Interviewer: The target is a Bacillus phage head-tail adapter protein, possibly just one domain of it: MRYDEKVEYLAIEYVTNEMNDKIPIEKPIGVFDSLLTPFSLQETQVYGASYTKTNVKVLCRDPQSFNARILKVENQKYEILEKRDYKKVFLFICKKVVGKNVNSN

The starting binder is a nanobody: QVQLQESGGGLVQAGGSLRLSCTASGRPLSDYAMGWFRQAPGKEREFVATVSWYGFTTDYADSVKGRFTISRDNAKNTVYLQMNSLKPEDTAVYYCAAAPNYRGRRLDGYDYWGQGTQVTVSS

Co-folded model of the target and the binder:
Amino acid sequence: MRYDEKVEYLAIEYVTNEMNDKIPIEKPIGVFDSLLTPFSLQETQVYGASYTKTNVKVLCRDPQSFNARILKVENQKYEILEKRDYKKVFLFICKKVVGKNVNSN
Amino acid sequence: QVQLQESGGGLVQAGGSLRLSCTASGRPLSDYAMGWFRQAPGKEREFVATVSWYGFTTDYADSVKGRFTISRDNAKNTVYLQMNSLKPEDTAVYYCAAAPNYRGRRLDGYDYWGQGTQVTVSS
């Protein structure tokens, strides 16, 4: 398996604005070599075909990646829906985000 | 570990609106994906709506789509359910639920539950 994709990993942190409101911001953690990989047949049976067609699976070996809530791949933002710690590798199931940031709902 | 408290239930006429709130304590709400479920008398608890950690992803039961809106304000540690165009069939106890990862519609994917709030829609 070659981890050839450059993926930016972002955390969400709350900062206080001038009005004393706590506002979420996207804060870069780093860019790490990652693997975008298809779901297995077993995973498709567990999650369902609709879920596995609309989401992407990302693997990363850098433990700092596990603090992330947001990924960026080639300027496309993804929200992390699930993350799993397999010790030597970290798995993220992600959904494409269109036209949104952490301040919009 | 996380404790959830619903509020905002009550009696409302058909066609009316109601906003439910669910406040978390003990842990930050931003650690959880959230869901709303409901249970009418004599029926199984059913999915209503769900929202991811920061609100980018939502999903709704077909019976409420277009009428109900889930939202969250992590700074206030609260998740909401805005219910518009209420029908007598919406009468139920409404429960808020939390999971450490996004679970979507699956009731058995949620680890923490509130006590429920009664919503009664009169004709």
């Amino acid at each position: 398996m070659r981890y050839d994709e450059k993926v930016e990993y972002l955390a969400i942190e709350y900062v206080t604005n001038e009005m004393n409101d706590k506002i979420p911001i996207e804060k870069p953690i780093g860019v790490f070599d990652s693997l975008l990989t298809p779901f297995s047949l077993q995973e498709t049976q567990v999650y369902g075909a609709s879920y596995t067609k609309t989401n992407v699976k990302v693997l990363c070996r850098d433990p700092q990646s596990f603090n992330a809530r947001i990924l960026k791949v080639e300027n496309q933002k993804y929200e992390i829906l699930e993350k799993r710690d397999y010790k030597k590798v970290f798995l993220f199931i992600c959904k494409k985000v269109v036209g949104k940031n952490v301040n919009s709902n | 570990q996380v404790q959830l408290q619903e509020s905002g239930g009550g009696l409302v006429q058909a066609g009316g609106s109601l906003r439910l709130s669910c406040t978390a304590s003990g842990r930050p709400l931003s650690d959880y994906a959230m869901g709303w479920f409901r249970q009418a008398p004599g029926k199984e608890r059913e999915f209503v709506a769900t929202v991811s950690w920061y609100g980018f992803t939502t999903d709704y039961a077909d019976s409420v789509k277009g009428r109900f809106t889930i939202s969250r304000d992590n700074a206030k540690n609260t998740v909401y359910l805005q219910m518009n165009s209420l029908k007598p069939e919406d009468t139920a106890v409404y429960y808020c639920a939390a999971a450490p990862n996004y679970r979507g519609r699956r009731l058995d994917g949620y680890d923490y539950w509130g006590q429920g709030t009664q919503v009664t829609v009169s004709s």

Where do they meet?

Designer: Mainly along target strands. Numbering each chain sequentially, the binder's CDR2 loop lies against target R69, E79 to K83, and V97. CDR3 meets target L81 to K83, CDR1 reaches target R69, and the framework touches target Y14. All structures and binding effects here are model predictions, not experimental findings.

Interviewer: With S30A, Y54H and N101L together, is the binder predicted to attach better?

Designer: No, far less well, and no reliable pose emerges. Binder S30 only grazes target R69, but Y54 rests against target I12, Y14 and R69, and binder N101 hydrogen-bonds to the backbone of target K83. Leucine's side chain cannot make that bond, though this round can't single out a cause.

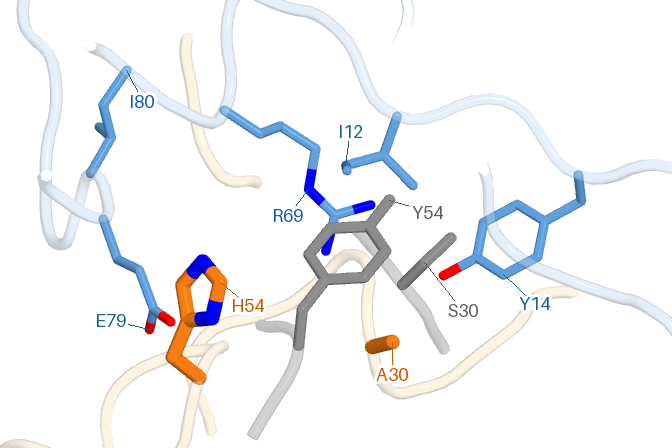
Y54H and S30A near target I12, Y14 and R69, with old side chains gray, new ones orange and target residues blue. In every panel, a dashed line is a polar contact in that particular model; the text counts only contacts that most of the models share.

Interviewer: Would S30R, S52N and F56N strengthen the modelled grip?

Designer: No, they weaken it greatly, leaving the placement uncertain. Binder S52 hydrogen-bonds to target E79, and F56 covers a patch including target I70, V97 and V102. Polar asparagine may suit that greasy patch poorly, but all three swaps are suspects.

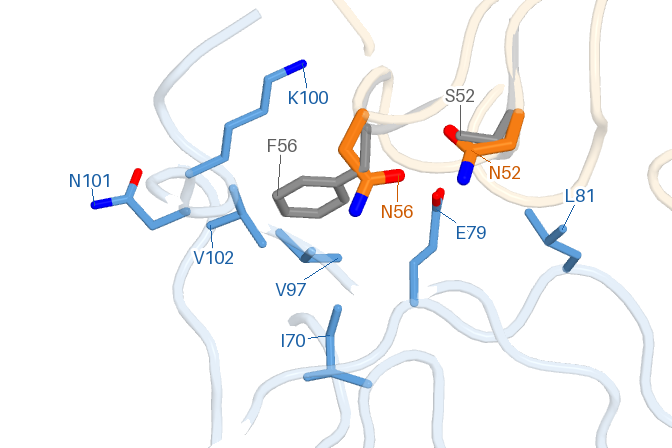
F56N and S52N laid onto the earlier pose, near target I70, E79 and V97.

Interviewer: Do S30A, F56L and Y102R weaken the predicted interaction?

Designer: Yes, severely, with no dependable binding mode. Besides changing binder positions 30 and 56, this puts a charge at 102, where tyrosine leans on target L81 and shares a backbone hydrogen bond with it. Their effects can't be separated.

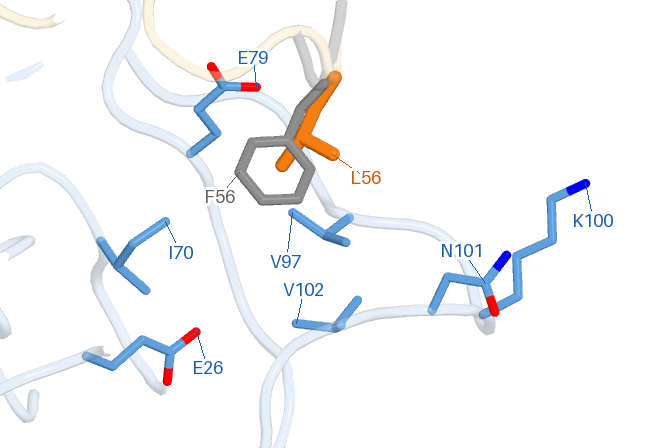
F56L near target I70, E79, V97 and V102.

Interviewer: Is G55S predicted to improve on the incumbent, our best design so far?

Designer: No, it's a big step backward, and the model can't place it confidently. Binder G55 hardly touches target E79, so lost contacts don't explain it. Perhaps CDR2 needs a backbone shape that glycine adopts most easily.

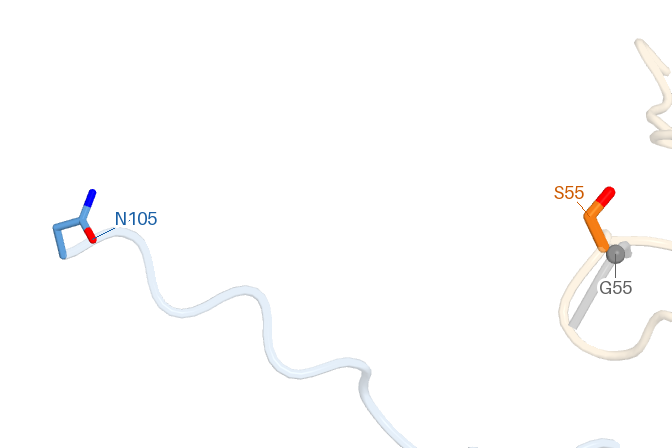
G55S with target N105.

Interviewer: Does Y54E make the binder stickier in the model?

Designer: Yes, stickier, and it becomes the incumbent. Glutamate gives up the tyrosine's contact with target Y14, keeps I12 and R69, and forms a salt bridge with R69. Binder D31 loses its own bridge to that arginine, while W53 gains contact with target E82 and F56 loses target N101. I infer that position 54 is the better place for a negative charge.

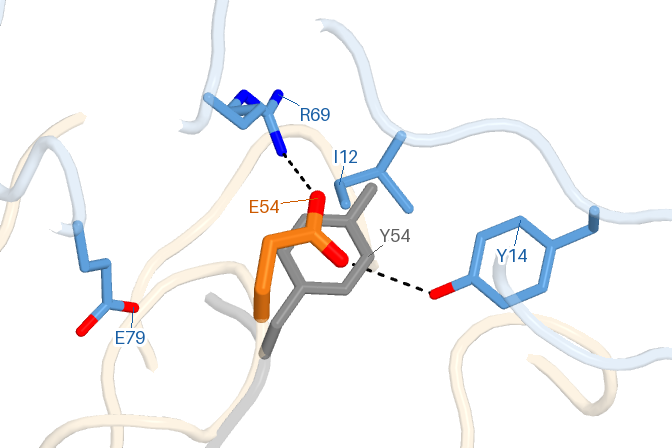
Y54E near target I12, Y14, R69 and E79.

Interviewer: After D31S, F56V and Y102Q, is it expected to attach better?

Designer: No, much less well, with no convincing pose. Binder D31 now only brushes target R69. Valine shortens the reach of position 56 toward target I70 and V97, and glutamine removes the ring beside target L81. Either could matter, but neither is isolated.

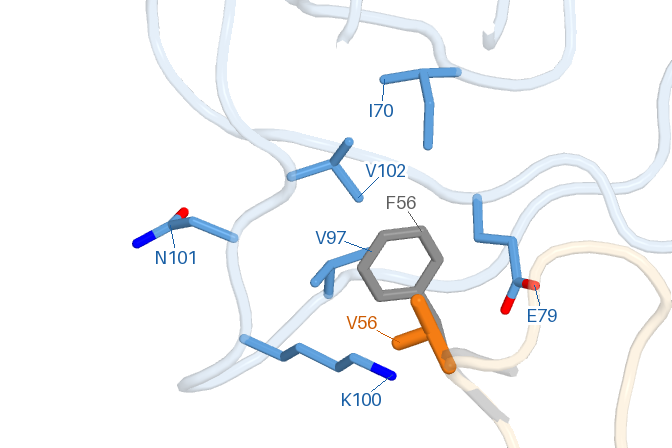
F56V laid onto the earlier pose, near target I70, V97 and V102.

Interviewer: Would Y102L alone strengthen the predicted grip?

Designer: No, it weakens it sharply. Yet leucine keeps both the backbone hydrogen bond and the packing with target L81, and the visible loss is binder E54's packing against target R69. The contacts don't explain so large a drop. The tyrosine may help shape CDR3.

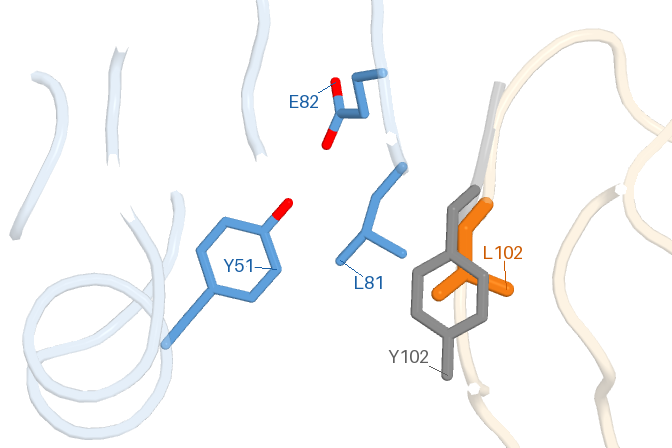
Y102L near target Y51, L81 and E82.

Interviewer: Does N101L by itself weaken the computed interaction?

Designer: Yes, drastically, and the pose becomes unreliable. The binder's asparagine lies against target E82 and hydrogen-bonds to the backbone of K83. Leucine is similar in size but has no polar tip, which suggests that bond matters.

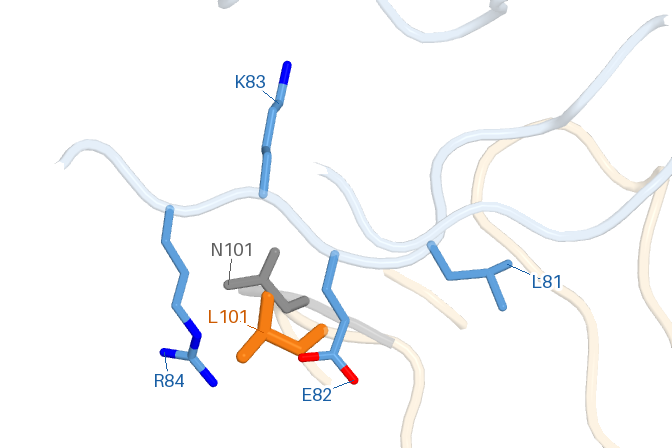
N101L near target L81, E82 and K83.

Interviewer: Is T57W a predicted improvement on the incumbent?

Designer: No, a long step backward, without a trustworthy pose. Binder T57 hydrogen-bonds to target E79 and sits against L81. Tryptophan's double ring is probably too bulky for that space.

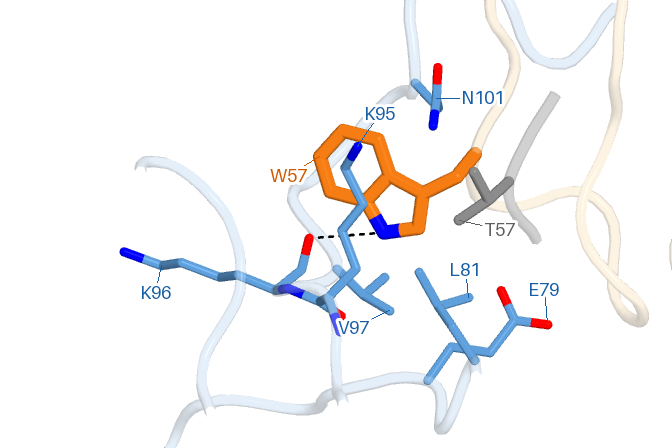
T57W near target E79, L81, K95 and V97.

Interviewer: Should R106L make it stickier?

Designer: No, it's predicted to be less sticky. This CDR3 arginine just skims target Y47, and leucine makes no lasting contact. So small a change at the interface says little about the cause.

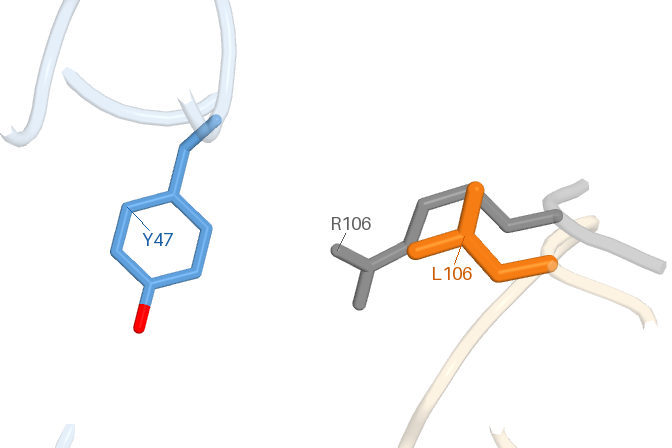
R106L with target Y47.

Interviewer: With W53K, does the modelled binder attach better?

Designer: No, far less well, and it finds no settled position. Binder W53 spreads across target R69 and I80 through K83. Lysine loses that broad surface and brings a positive charge near target R69 and K83, both plausible penalties.

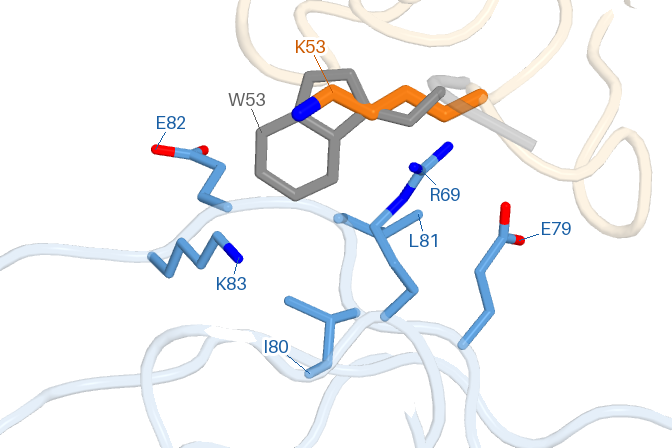
W53K near target R69, I80, L81 and K83.

Interviewer: Would F56H strengthen the grip?

Designer: No, the predicted grip weakens. Histidine keeps target E79 and V97 but lets go of I70 and V102. Binder W53 also loses target E82, and E54 its packing with target R69. A more polar ring seems a poorer match for this patch.

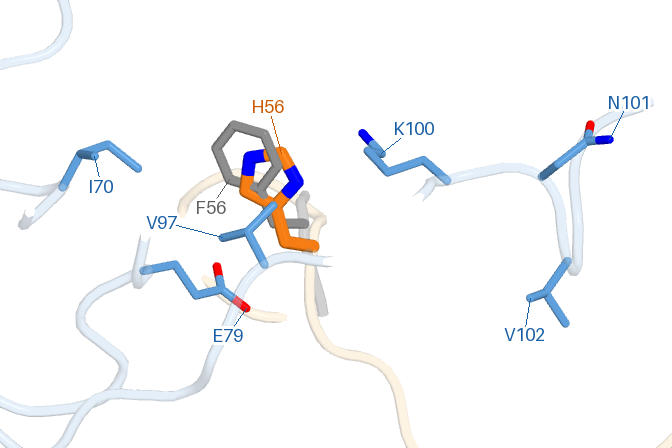
F56H near target I70, E79, V97 and V102.

Interviewer: Does G55R weaken the interaction?

Designer: Yes, the model has it weaker, though a pose survives. Arginine only grazes target P24 and E79. Binder E54 gains a backbone hydrogen bond to target E79, and F56 regains target N101, so the contacts don't account for the decline. Since the smaller serine fares worse, bulk alone can't be the trouble here.

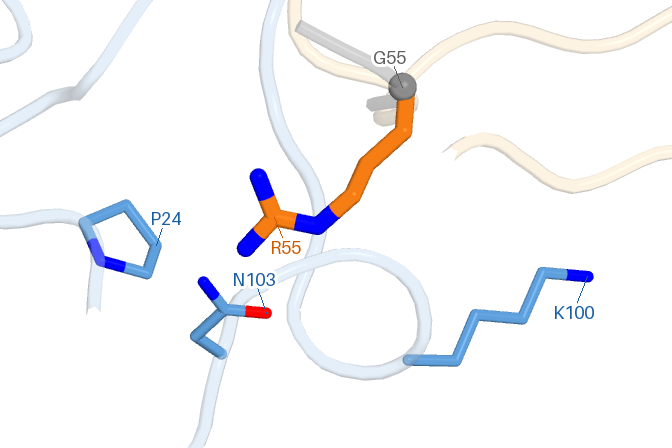
G55R near target P24, K100 and N103.

Interviewer: Are S30R, G55L and R106Y together predicted to beat the incumbent?

Designer: No, they fall far behind, with no credible pose. Binder S30 has a backbone hydrogen bond to target R69, and arginine there could repel it. But the CDR2 glycine and the light touch on target Y47 change too, so blame stays unassigned.

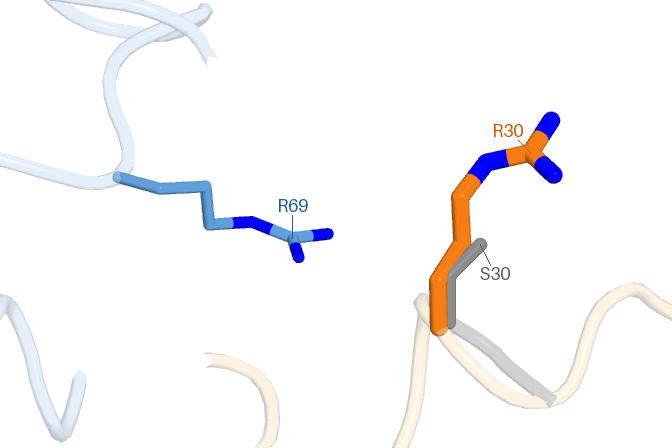
S30R laid onto the earlier pose, beside target R69.

Interviewer: Does S52H make it stickier?

Designer: No, it's computed to be much less sticky, and its placement is doubtful. Binder S52's small hydroxyl hydrogen-bonds to target E79. Histidine can donate a hydrogen bond too, but probably can't fit the same geometry.

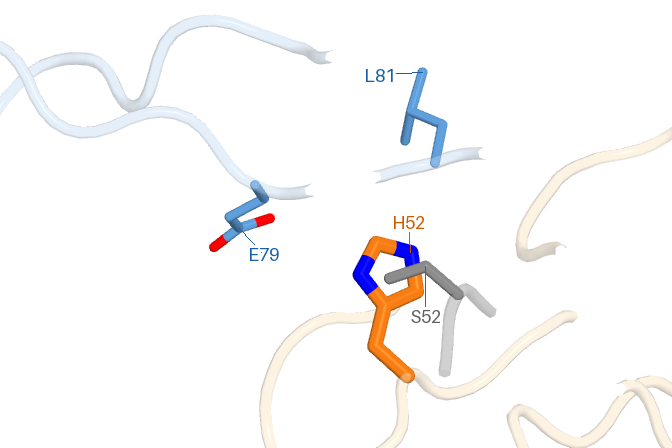
S52H near target E79 and L81.

Interviewer: After G55W, does it attach better?

Designer: No, far less well in the prediction, which yields no firm pose. The glycine's slight contact with target E79 again explains little. Every replacement tried here loses, consistent with a need for glycine's backbone freedom.

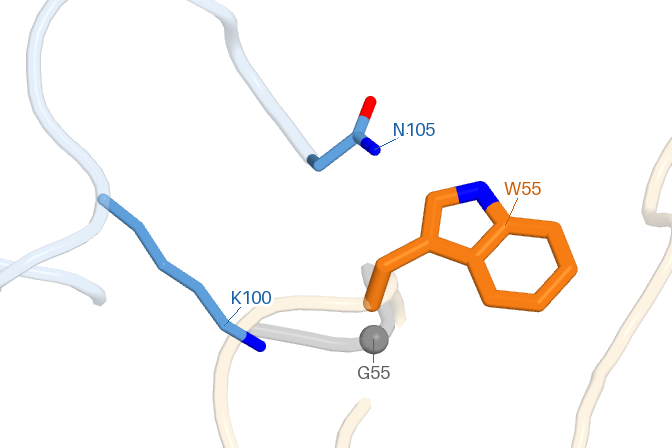
G55W near target K100 and N105.

Interviewer: Would F56L on its own strengthen the modelled grip?

Designer: Yes, it strengthens it, giving a new incumbent. Leucine loses target I70 but keeps E79, V97 and V102, adds K100 and N101, and makes a backbone hydrogen bond with K100. Binder E54 gains a backbone bond to target E79, while N74 loses its packing with target Y14. So a hydrophobic side chain seems to serve without a ring. This swap lost earlier, but with Y54 present and two other swaps alongside.

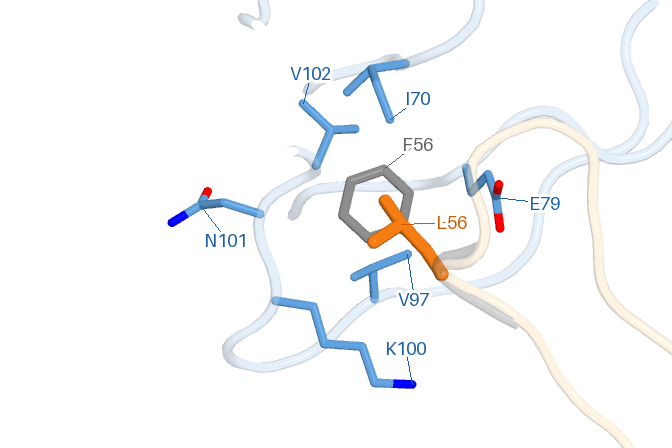
F56L near target I70, V97, K100, N101 and V102.

Interviewer: Do T57I, T58S and N101Q weaken the predicted interaction?

Designer: No, it tightens, and all three carry forward. Isoleucine gives up threonine's hydrogen bonds to target E79, keeps L81 and K95, and adds V97. Binder S58 brushes target N103 and S104, where threonine had no steady contact. Q101 preserves the contact with target E82 and the bond to K83's backbone. Meanwhile binder W53 and L56 gain backbone bonds to target E79 and E54 settles against it, though W53 loses target E82 and L56 loses target K100. CDR2 appears to reseat around E79, but no single swap can take the credit.

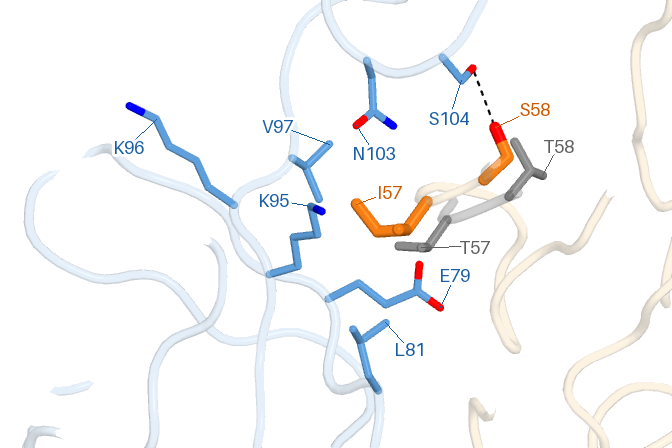
T57I and T58S near target L81, K95, V97, N103 and S104.

Interviewer: Do S30N, S52D and I57V improve on the incumbent?

Designer: No, they're a large predicted step backward, with no secure pose. Aspartate puts a negative charge where binder S52 bonds to target E79, making repulsion a reasonable guess. But valine also trims the side chain against target L81, K95 and V97, and position 30 changes beside target R69, so the cause stays open.

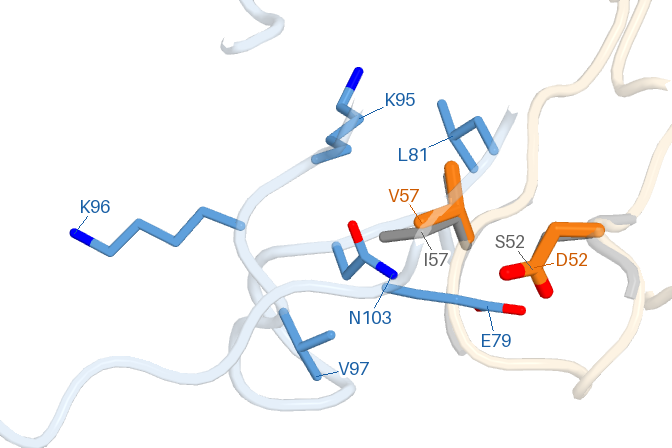
I57V and S52D laid onto the earlier pose, near target E79, L81, K95 and V97.

Interviewer: Which design comes out best overall?

Designer: The one carrying Y54E, F56L, T57I, T58S and N101Q. It is predicted to bind far better than the start, with a confidently modelled interface: QVQLQESGGGLVQAGGSLRLSCTASGRPLSDYAMGWFRQAPGKEREFVATVSWEGLISDYADSVKGRFTISRDNAKNTVYLQMNSLKPEDTAVYYCAAAPQYRGRRLDGYDYWGQGTQVTVSS

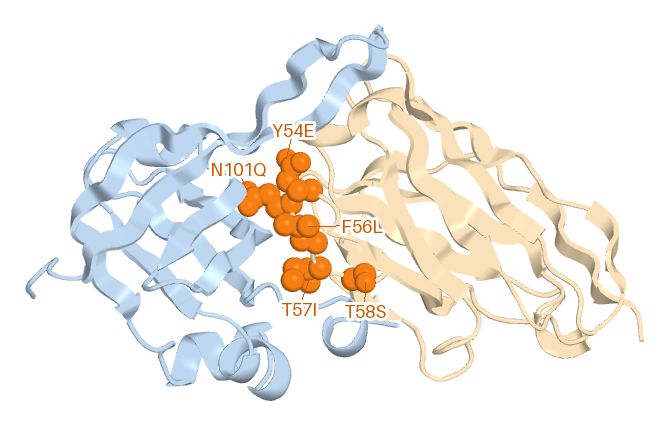
The final complex, target pale blue and binder pale orange, with side chains that differ from the start as orange spheres.

Interviewer: What does this target want from a binder?

Designer: The predictions favor a CDR2 wrapped around target E79, held by backbone hydrogen bonds and a small serine at binder 52. They favor tryptophan at 53 across target I80, L81 and K83, glutamate at 54 paired with target R69, and glycine at 55. Near target V97 they favor hydrophobic side chains of moderate size: leucine at binder 56 and, though tested only in combination, isoleucine at 57. In CDR3 they favor an amide at 101 for the backbone of target K83, tyrosine at 102 against target L81, and keeping arginine at 106. On these predictions, avoid bulk at binder 52 or 57, lysine at 53, replacing G55, a polar residue at 56, and leucine at 101 or 102.